The target is a fluoroacetyl-CoA-specific thioesterase-like domain-containing protein from a Chloroflexota bacterium, or possibly one domain of it: MIGLMEITSHRSVERLLPEGHTTVGYEVHVRHLAPTAPGATIEVTTRLTEVKGNKLYFDVECREGDKLLGSGIHKRAIVPADF

The starting binder is a nanobody of 120 residues: QVQLQESGGGLVQPGGSLRLSCAASGSISILFNMGWYRQTPGNQRELVATIFIGDLTEYADSLKGRFTISRENAENTVYLQMNSLKPEDTAIYYCKYLEVITTYTDRDYWGQGTQVTVSS

Co-folded model of the target and the binder:
């Protein structure tokens, strides 16, 4: 769940970055609201809510169909890709 | 739908300065870049400067040091400060707005352009 939230958030802004830059996650504040069965299909949604300097703030959630499995906030920073 | 309004063009003598403005309005996304391009008759539009999310900037190599792109905080307005203008800088200057709609889809918007003429 958390790893997919980070991957989805990273990809959502990738095309808005200059060449040679990427983002790195530095904070995750997520509540686990329900367990997930092995092999279940889950959907992660991320939404960029704020940009402050090189910091990016996301709302994240994870669902299995109608069931909310988790939700919270994820923070990323813009950095040079080969630092 | 995004509308772009450029302003600040005009006639200036060589060595002079101009400041272009581009205001974006309508359904503005947080997921966007803005920039300036210029075009002379018979040529393709060429990049002048881009300001990315996080206020990172890039410039055409030949213009670095003379032109500065900036953005007002919490504003959907970008500026191009043009100093030490030369006759070769004469062109129509276009504002560009790039937004990401989905992970796989983006959209470009262009202003109508503002004429900059550098002549004695």
């Amino acid at each position: 769940m958390i790893g997919l939230m980070e991957i989805t958030s990273h990809r959502s802004v990738e095309r808005l970055l200059p060449e040679g830059h990427t983002t790195v996650g530095y904070e995750v504040h997520v509540r686990h609201l329900a367990p997930t069965a092995p092999g279940a299909t889950i959907e992660v949604t991320t939404r960029l809510t704020e940009v402050k300097g090189n910091k990016l703030y996301f709302d994240v959630e994870c669902r299995e169909g109608d069931k909310l499995l988790g939700s919270g906030i994820h923070k990323r920073a813009i950095v040079p890709a080969d630092f | 739908q995004v509308q772009l309004q450029e302003s600040g063009g005009g006639l200036v003598q060589p060595g002079g300065s101009l400041r272009l403005s581009c205001a974006a309005s309508g359904s503005i996304s947080i997921l966007f870049n803005m920039g300036w391009y210029r075009q002379t008759p018979g040529n393709q539009r060429e990049l002048v400067a881009t300001i990315f999310i996080g206020d990172l900037t890039e410039y055409a190599d030949s213009l670095k040091g003379r032109f500065t792109i900036s953005r007002e905080n919490a504003e959907n307005t970008v500026y191009l400060q043009m100093n030490s203008l030369k006759p070769e800088d004469t062109a129509i200057y276009y504002c560009k707005y790039l937004e990401v709609i989905t992970t796989y889809t983006d959209r470009d918007y262009w202003g109508q352009g503002t004429q900059v003429t550098v002549s004695s």

The site combines a target helix carrying Arg15 and Leu16, the following loop with Leu17 and Pro18, and strand residues around Leu48. At the start, the nanobody's CDR1 loop reaches from Leu16 to the strand, CDR2 covers Pro18 and a cluster of hydrophobic side chains, and CDR3 gathers around Arg15. Numbering runs sequentially along each chain and follows no antibody scheme.

All structures here, and all judgments of whether a mutation helps binding, are computed rather than measured. Each step alters the parent sequence, meaning the best design so far, and is compared with it.

## Step 1: Val100Tyr

There is reason to expect that Val100Tyr makes binding weaker. In CDR3, Val100 rests against the target's Arg15 and Leu16, whereas the tyrosine variant cannot be placed reliably on the target. A large, rigid ring may fit poorly so close to the helix. Valine stays.

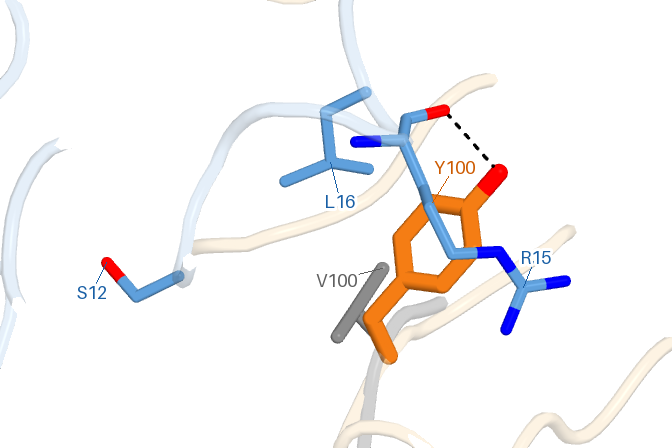
Val100Tyr, with the old side chain in gray, the new one in orange, and target residues Ser12, Arg15 and Leu16 in blue. The close-ups each come from a single predicted structure, whose polar contacts are dashed; some don't hold up in repeat predictions, and the text doesn't count them.

## Step 2: Glu58Ile

The binder is changed by Glu58Ile, and predicted binding suffers. Glu58 in CDR2 lies against the target's Pro18. Isoleucine might seem a natural partner for that nonpolar ring, but the variant has no dependable bound structure, so its contacts cannot explain the loss. The mutation is dropped.

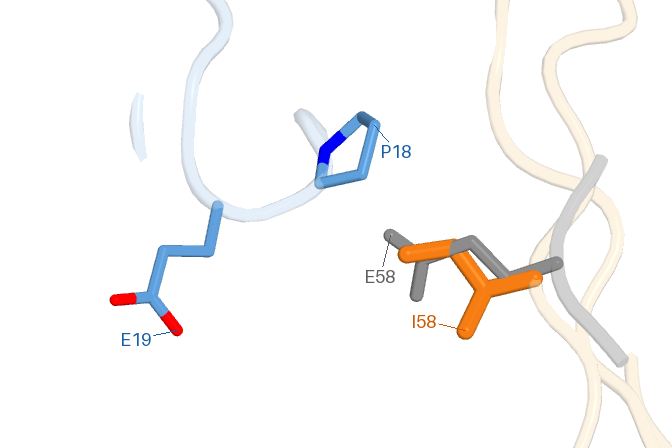
Glu58Ile beside the target's Pro18 and Glu19.

## Step 3: Phe32Gly + Ile53Phe

The Phe32Gly + Ile53Phe variant is predicted to bind less readily than the parent sequence. Phe32 only grazes the target's Leu16, while Ile53 nestles among the target's Val13, Leu16, Leu17 and Leu56. How the variant sits is uncertain. Glycine could loosen CDR1, or phenylalanine could crowd the cluster, but the effects cannot be separated. Neither is kept.

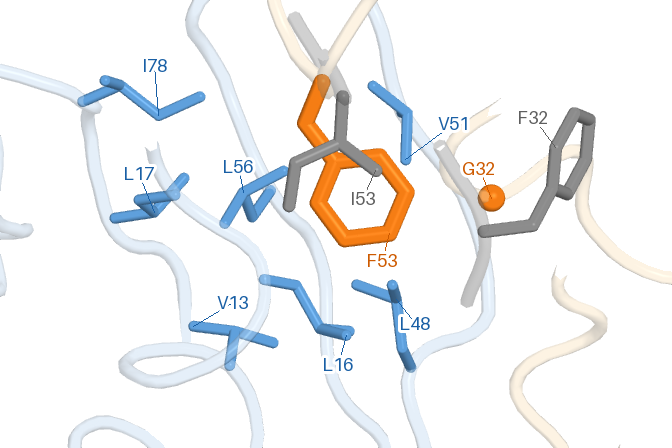
Phe32Gly + Ile53Phe, with target residues including Val13, Leu16, Leu17 and Leu56.

## Step 4: Thr102Trp

Thr102Trp can be expected to weaken binding. Thr102 in CDR3 makes a backbone hydrogen bond to the target's Arg15, and no convincing complex emerges with tryptophan. A backbone bond needs no particular side chain, but so bulky a replacement may disturb the loop shape that supports it. Threonine remains.

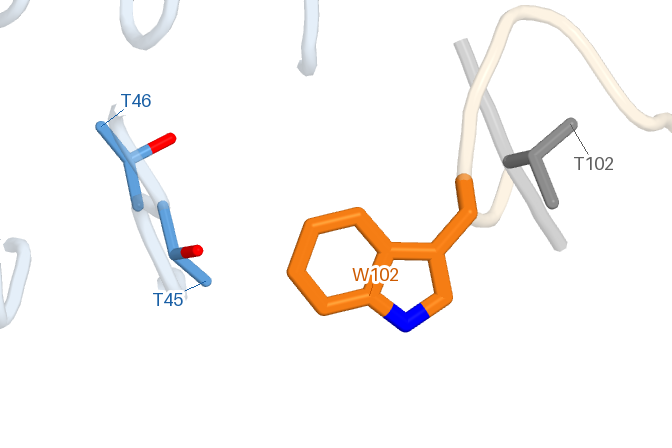
Thr102Trp laid onto the earlier design's pose, near the target's Thr45 and Thr46.

## Step 5: Ile53Leu

The binder receives Ile53Leu, and the predicted result is stronger binding. Leucine keeps isoleucine's contacts with the target's Val13, Leu16, Leu17 and Leu56, reaches Leu48 too, and forms a backbone-to-backbone hydrogen bond with Leu16. The binder's Phe52 also gains contact with Leu16, while its Asn33 loses a hydrogen bond to that residue's backbone.

The two side chains are the same size, but leucine branches farther from the backbone, which may suit the cluster's shape better. This variant becomes the parent sequence.

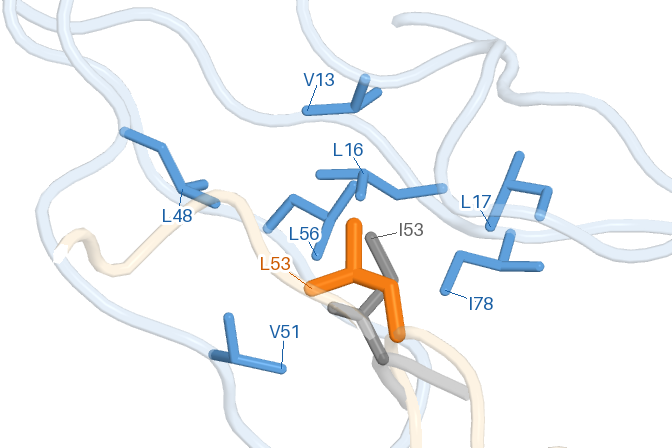
Ile53Leu among target residues including Val13, Leu16, Leu17, Leu48 and Leu56.

## Step 6: Val100Leu

The Val100Leu variant is computed to associate more readily than the parent sequence. Leucine touches the same target residues as valine, Arg15 and Leu16, so no new partner explains the gain. Perhaps its extra carbon and flexibility fill the space in a way that tyrosine's ring cannot. Val100Leu is carried forward with Ile53Leu.

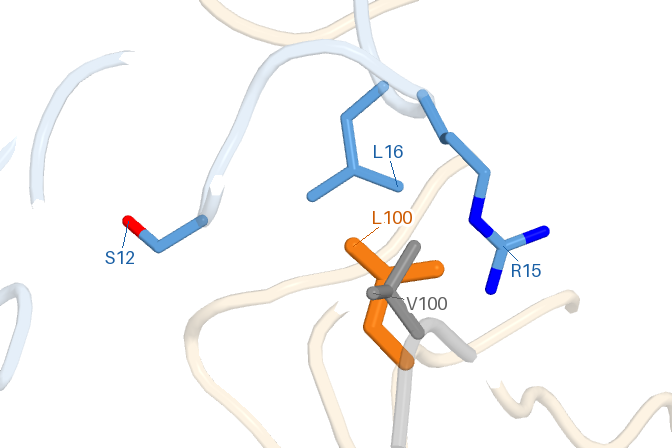
Val100Leu beside the target's Ser12, Arg15 and Leu16.

## Step 7: Ile30Gly

There is reason to expect that Ile30Gly makes binding much weaker. Ile30 in CDR1 lies along the target's strand, touching Leu48, Thr49, Glu50 and Val51. Glycine has no side chain to cover that surface and makes no lasting contact. Isoleucine appears to anchor this edge of the interface, and it stays.

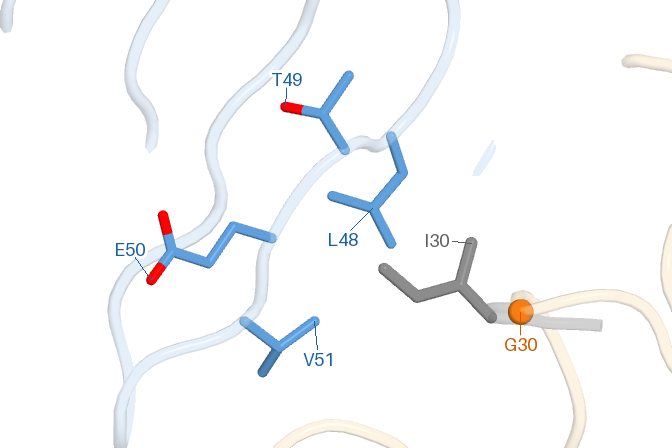
Ile30Gly with the target's Leu48, Thr49, Glu50 and Val51.

## Step 8: Leu31Pro

The binder is changed by Leu31Pro, which impairs modelled binding. Leu31 touches the target's Leu16 and Leu48, while proline finds no stable partner. The binder's Ile30 also loses Glu50 and Val51, and its Phe52 loses Leu16, although its Asn33 regains the hydrogen bond to the Leu16 backbone. Proline may reshape CDR1 with too little in this sequence to compensate. The parent sequence is unchanged.

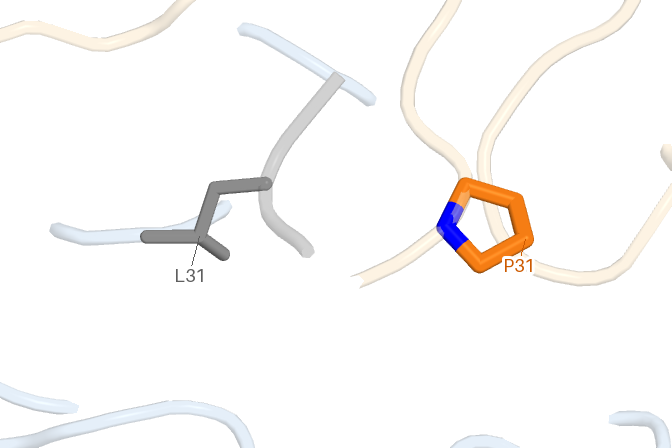
Leu31Pro, with the old binder laid onto the new pose and no target residue near enough to draw.

## Step 9: Asn33Pro

The Asn33Pro variant is predicted to bind less readily than the parent sequence. Proline preserves asparagine's contact with the target's Leu16, and the neighboring Phe32 now settles there too. However, the binder's Ile30 loses the target's Leu48, Thr49 and Glu50, suggesting that a constrained backbone draws CDR1 off the strand. Asparagine is retained.

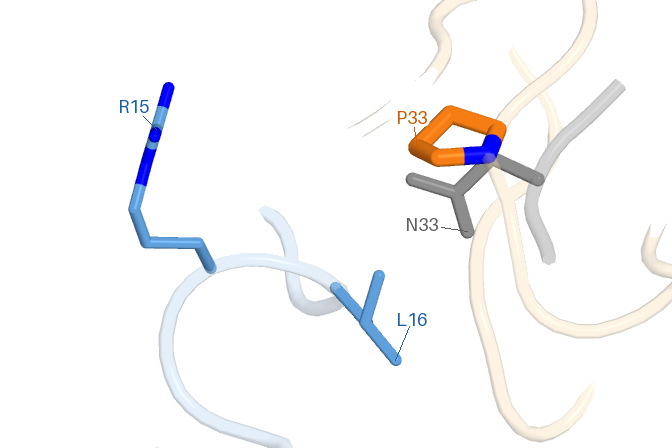
Asn33Pro near the target's Arg15 and Leu16.

## Step 10: Phe52Leu

Phe52Leu is expected to weaken binding sharply. Phe52 in CDR2 spans the target's Leu16, Leu17 and Pro18, and the leucine variant yields no trustworthy complex. Aromatic rings often stack well on proline, so the broad, flat face may matter beyond simple hydrophobicity. Phenylalanine stays.

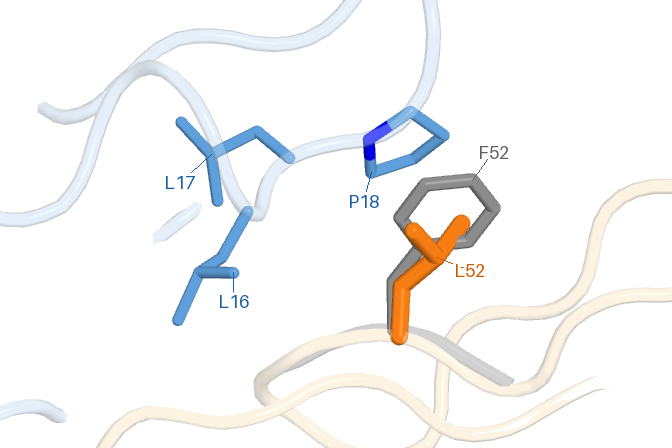
Phe52Leu with the target's Leu16, Leu17 and Pro18.

## Step 11: Leu56Phe

The binder takes Leu56Phe in CDR2, and predicted binding declines. Its Leu56 rests on the target's Pro18 and His21. Phenylalanine keeps both and adds the target's Asn54 and Ile78, so the contacts alone do not explain the result. Touching more residues need not mean fitting better, and the mutation is discarded.

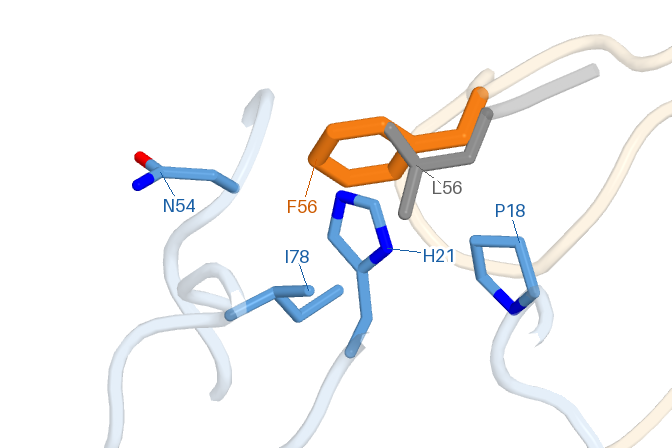
Leu56Phe beside the target's Pro18, His21, Asn54 and Ile78.

## Step 12: Thr102Ile

The Thr102Ile variant is computed to associate far less readily than the parent sequence. By now Thr102 only brushes the target's Arg15, and isoleucine holds no persistent contact. Elsewhere in the binder, Thr103 loses its backbone hydrogen bond to Arg15, Phe52 loses Leu16, and Leu53 loses a contact with Val51. With tryptophan also disfavored, a small polar residue may help set CDR3's shape. Threonine is kept.

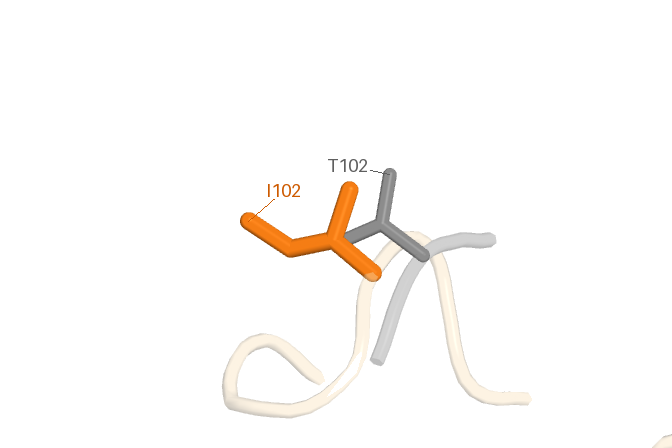
Thr102Ile, with no target residue close enough to appear.

## Step 13: Leu53Asn

There is reason to expect much weaker binding from Leu53Asn. Leu53 sits among the target's Val13, Leu16, Leu17, Leu48, Val51 and Leu56, while the variant's placement is unresolved. Asparagine is close to leucine in size, but these side chains offer its amide no hydrogen bonds, probably making burial costly. Leucine remains.

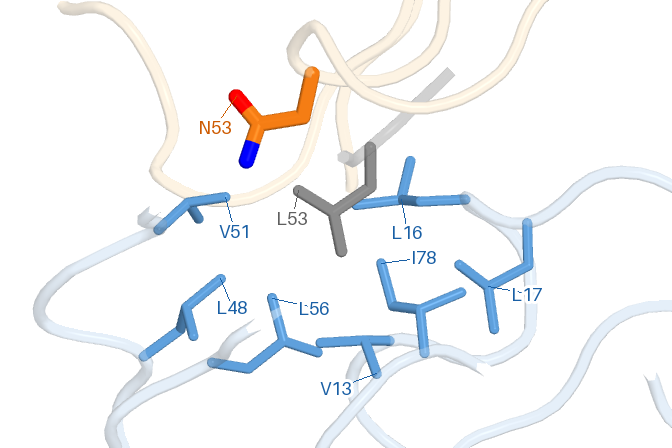
Leu53Asn laid onto the earlier design's pose, with target residues including Val13, Leu16, Leu48 and Leu56.

## Step 14: Leu31Pro + Asp106Tyr

The binder is changed by Leu31Pro + Asp106Tyr, and what follows is a large predicted gain in binding. Asp106 in CDR3 forms a salt bridge with the target's Arg15. Tyrosine gives that up, but lies against both Arg15 and Leu16 and hydrogen bonds to the backbone of Ser12. At binder position 31, proline trades the target's Leu16 and Leu48 for Val51.

The binder's Phe32 and Leu98 now also meet Leu16, and its Glu58 bonds to the backbone of the target's Glu19. Its Ile30 and Leu53 lose Val51, and Leu53 loses Leu17 as well.

Leu31Pro alone is unfavorable in this same parent sequence, so tyrosine makes the difference, plausibly by covering more of the helix. Whether it needs the proline is untested. Both mutations are carried forward.

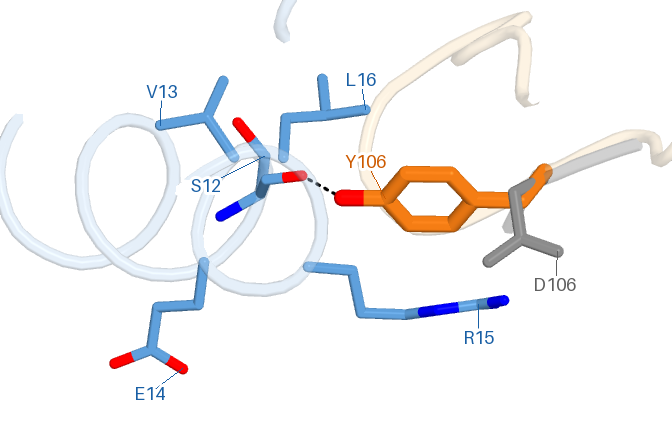
Asp106Tyr, with the old binder laid onto the new pose, beside target residues Ser12 through Leu16.

## Step 15: Phe52Val + Leu56Phe

The Phe52Val + Leu56Phe variant is predicted to bind far less readily than the parent sequence. Val52 keeps the target's Leu17 and Pro18 but loses Leu16, while Phe56 adds Ile78 to Pro18 and His21. The target's Val51 switches partners from Pro31 to Leu53, and the binder's Asn33 recovers its bond to the Leu16 backbone. Earlier single mutations at both positions are unfavorable, so either could contribute. Neither is kept.

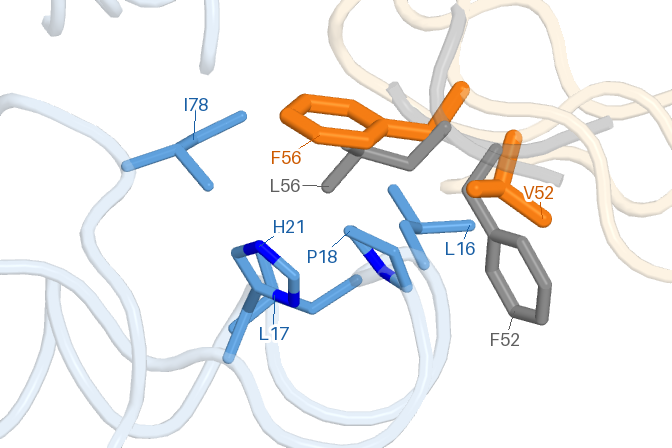
Phe52Val + Leu56Phe with the target's Leu16, Leu17, Pro18, His21 and Ile78.

## Step 16: Asn33Ser + Leu53Ile

Asn33Ser + Leu53Ile can be expected to weaken binding. The shorter serine scarcely reaches the target's Leu16. Ile53 keeps the backbone bond to Leu16 and exchanges the target's Leu48 for Leu17, Val51 and Ile78. Meanwhile, the binder's Ile30 loses its strand contacts, and its Lys96 comes near the target's Arg15, another positive charge. Both shifts could be costly, though neither can be assigned to one mutation. The pair is dropped.

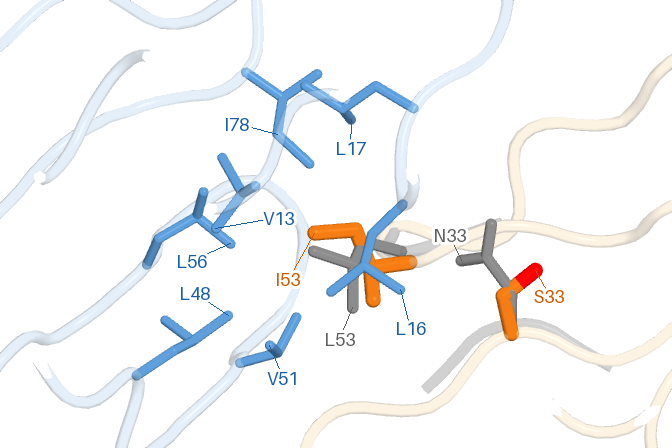
Asn33Ser + Leu53Ile, with target residues including Leu16, Leu17, Leu48, Val51 and Ile78.

## Step 17: Leu98Trp + Tyr106Val

The binder receives Leu98Trp + Tyr106Val, and computed binding falls. Tryptophan only skims the target's Leu16, where leucine sits against it. Val106 retains the target's Arg15 but loses Leu16 and the Ser12 hydrogen bond. The binder's Leu53 and Thr103 lose backbone bonds to the target's Leu16 and Thr46 respectively, and Leu53 leaves the target's Leu56, although Asn33 regains its bond to Leu16. Poorer coverage of the helix is a plausible cause, and neither mutation is adopted.

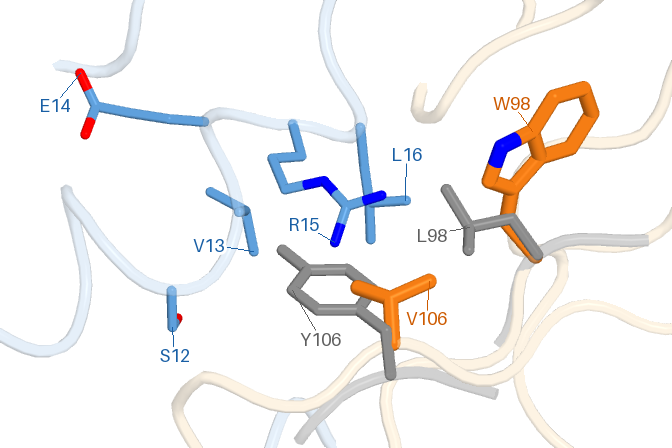
Leu98Trp + Tyr106Val beside target residues Ser12 through Leu16.

## What this target wants

The best design carries Leu31Pro + Ile53Leu + Val100Leu + Asp106Tyr. Its interface is modelled with confidence, and it is predicted to bind far better than the starting nanobody.

Its sequence is: QVQLQESGGGLVQPGGSLRLSCAASGSISIPFNMGWYRQTPGNQRELVATIFLGDLTEYADSLKGRFTISRENAENTVYLQMNSLKPEDTAIYYCKYLELITTYTYRDYWGQGTQVTVSS

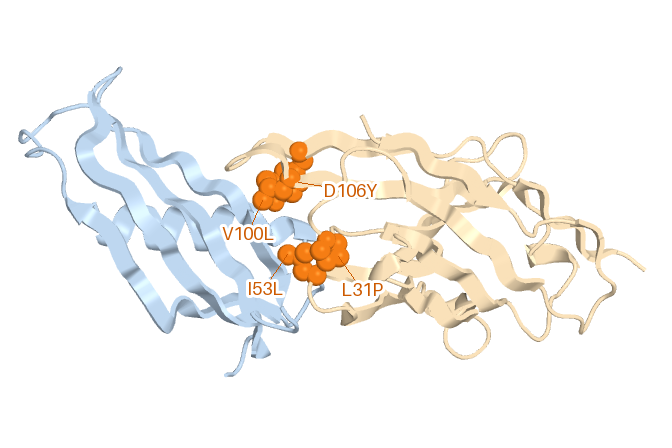
The final complex, with the target in pale blue, the binder in pale orange, and side chains that differ from the start as orange spheres.

The predictions favor a binder that surrounds the target's Leu16 using all three CDRs. In CDR2, they favor an aromatic Phe52 across Leu16 to Pro18, Leu53 in the hydrophobic cluster, and the binder's Leu56 and Glu58 beside Pro18. In CDR1, they favor a hydrophobic Ile30 on the strand and Asn33 beside Leu16, with Pro31 supported only alongside Tyr106. In CDR3, they favor medium aliphatic side chains at 98 and 100, a tyrosine at 106 that both covers and hydrogen bonds to the helix, and a small polar Thr102, which joins Thr103 in bonding to the target's Thr46 backbone in the final model.

They disfavor stripping the side chain from position 30, placing proline at 33, removing the ring at 52, burying a polar group at 53, adding rings at 56 or 100, and putting bulky hydrophobic residues at 58 or 102.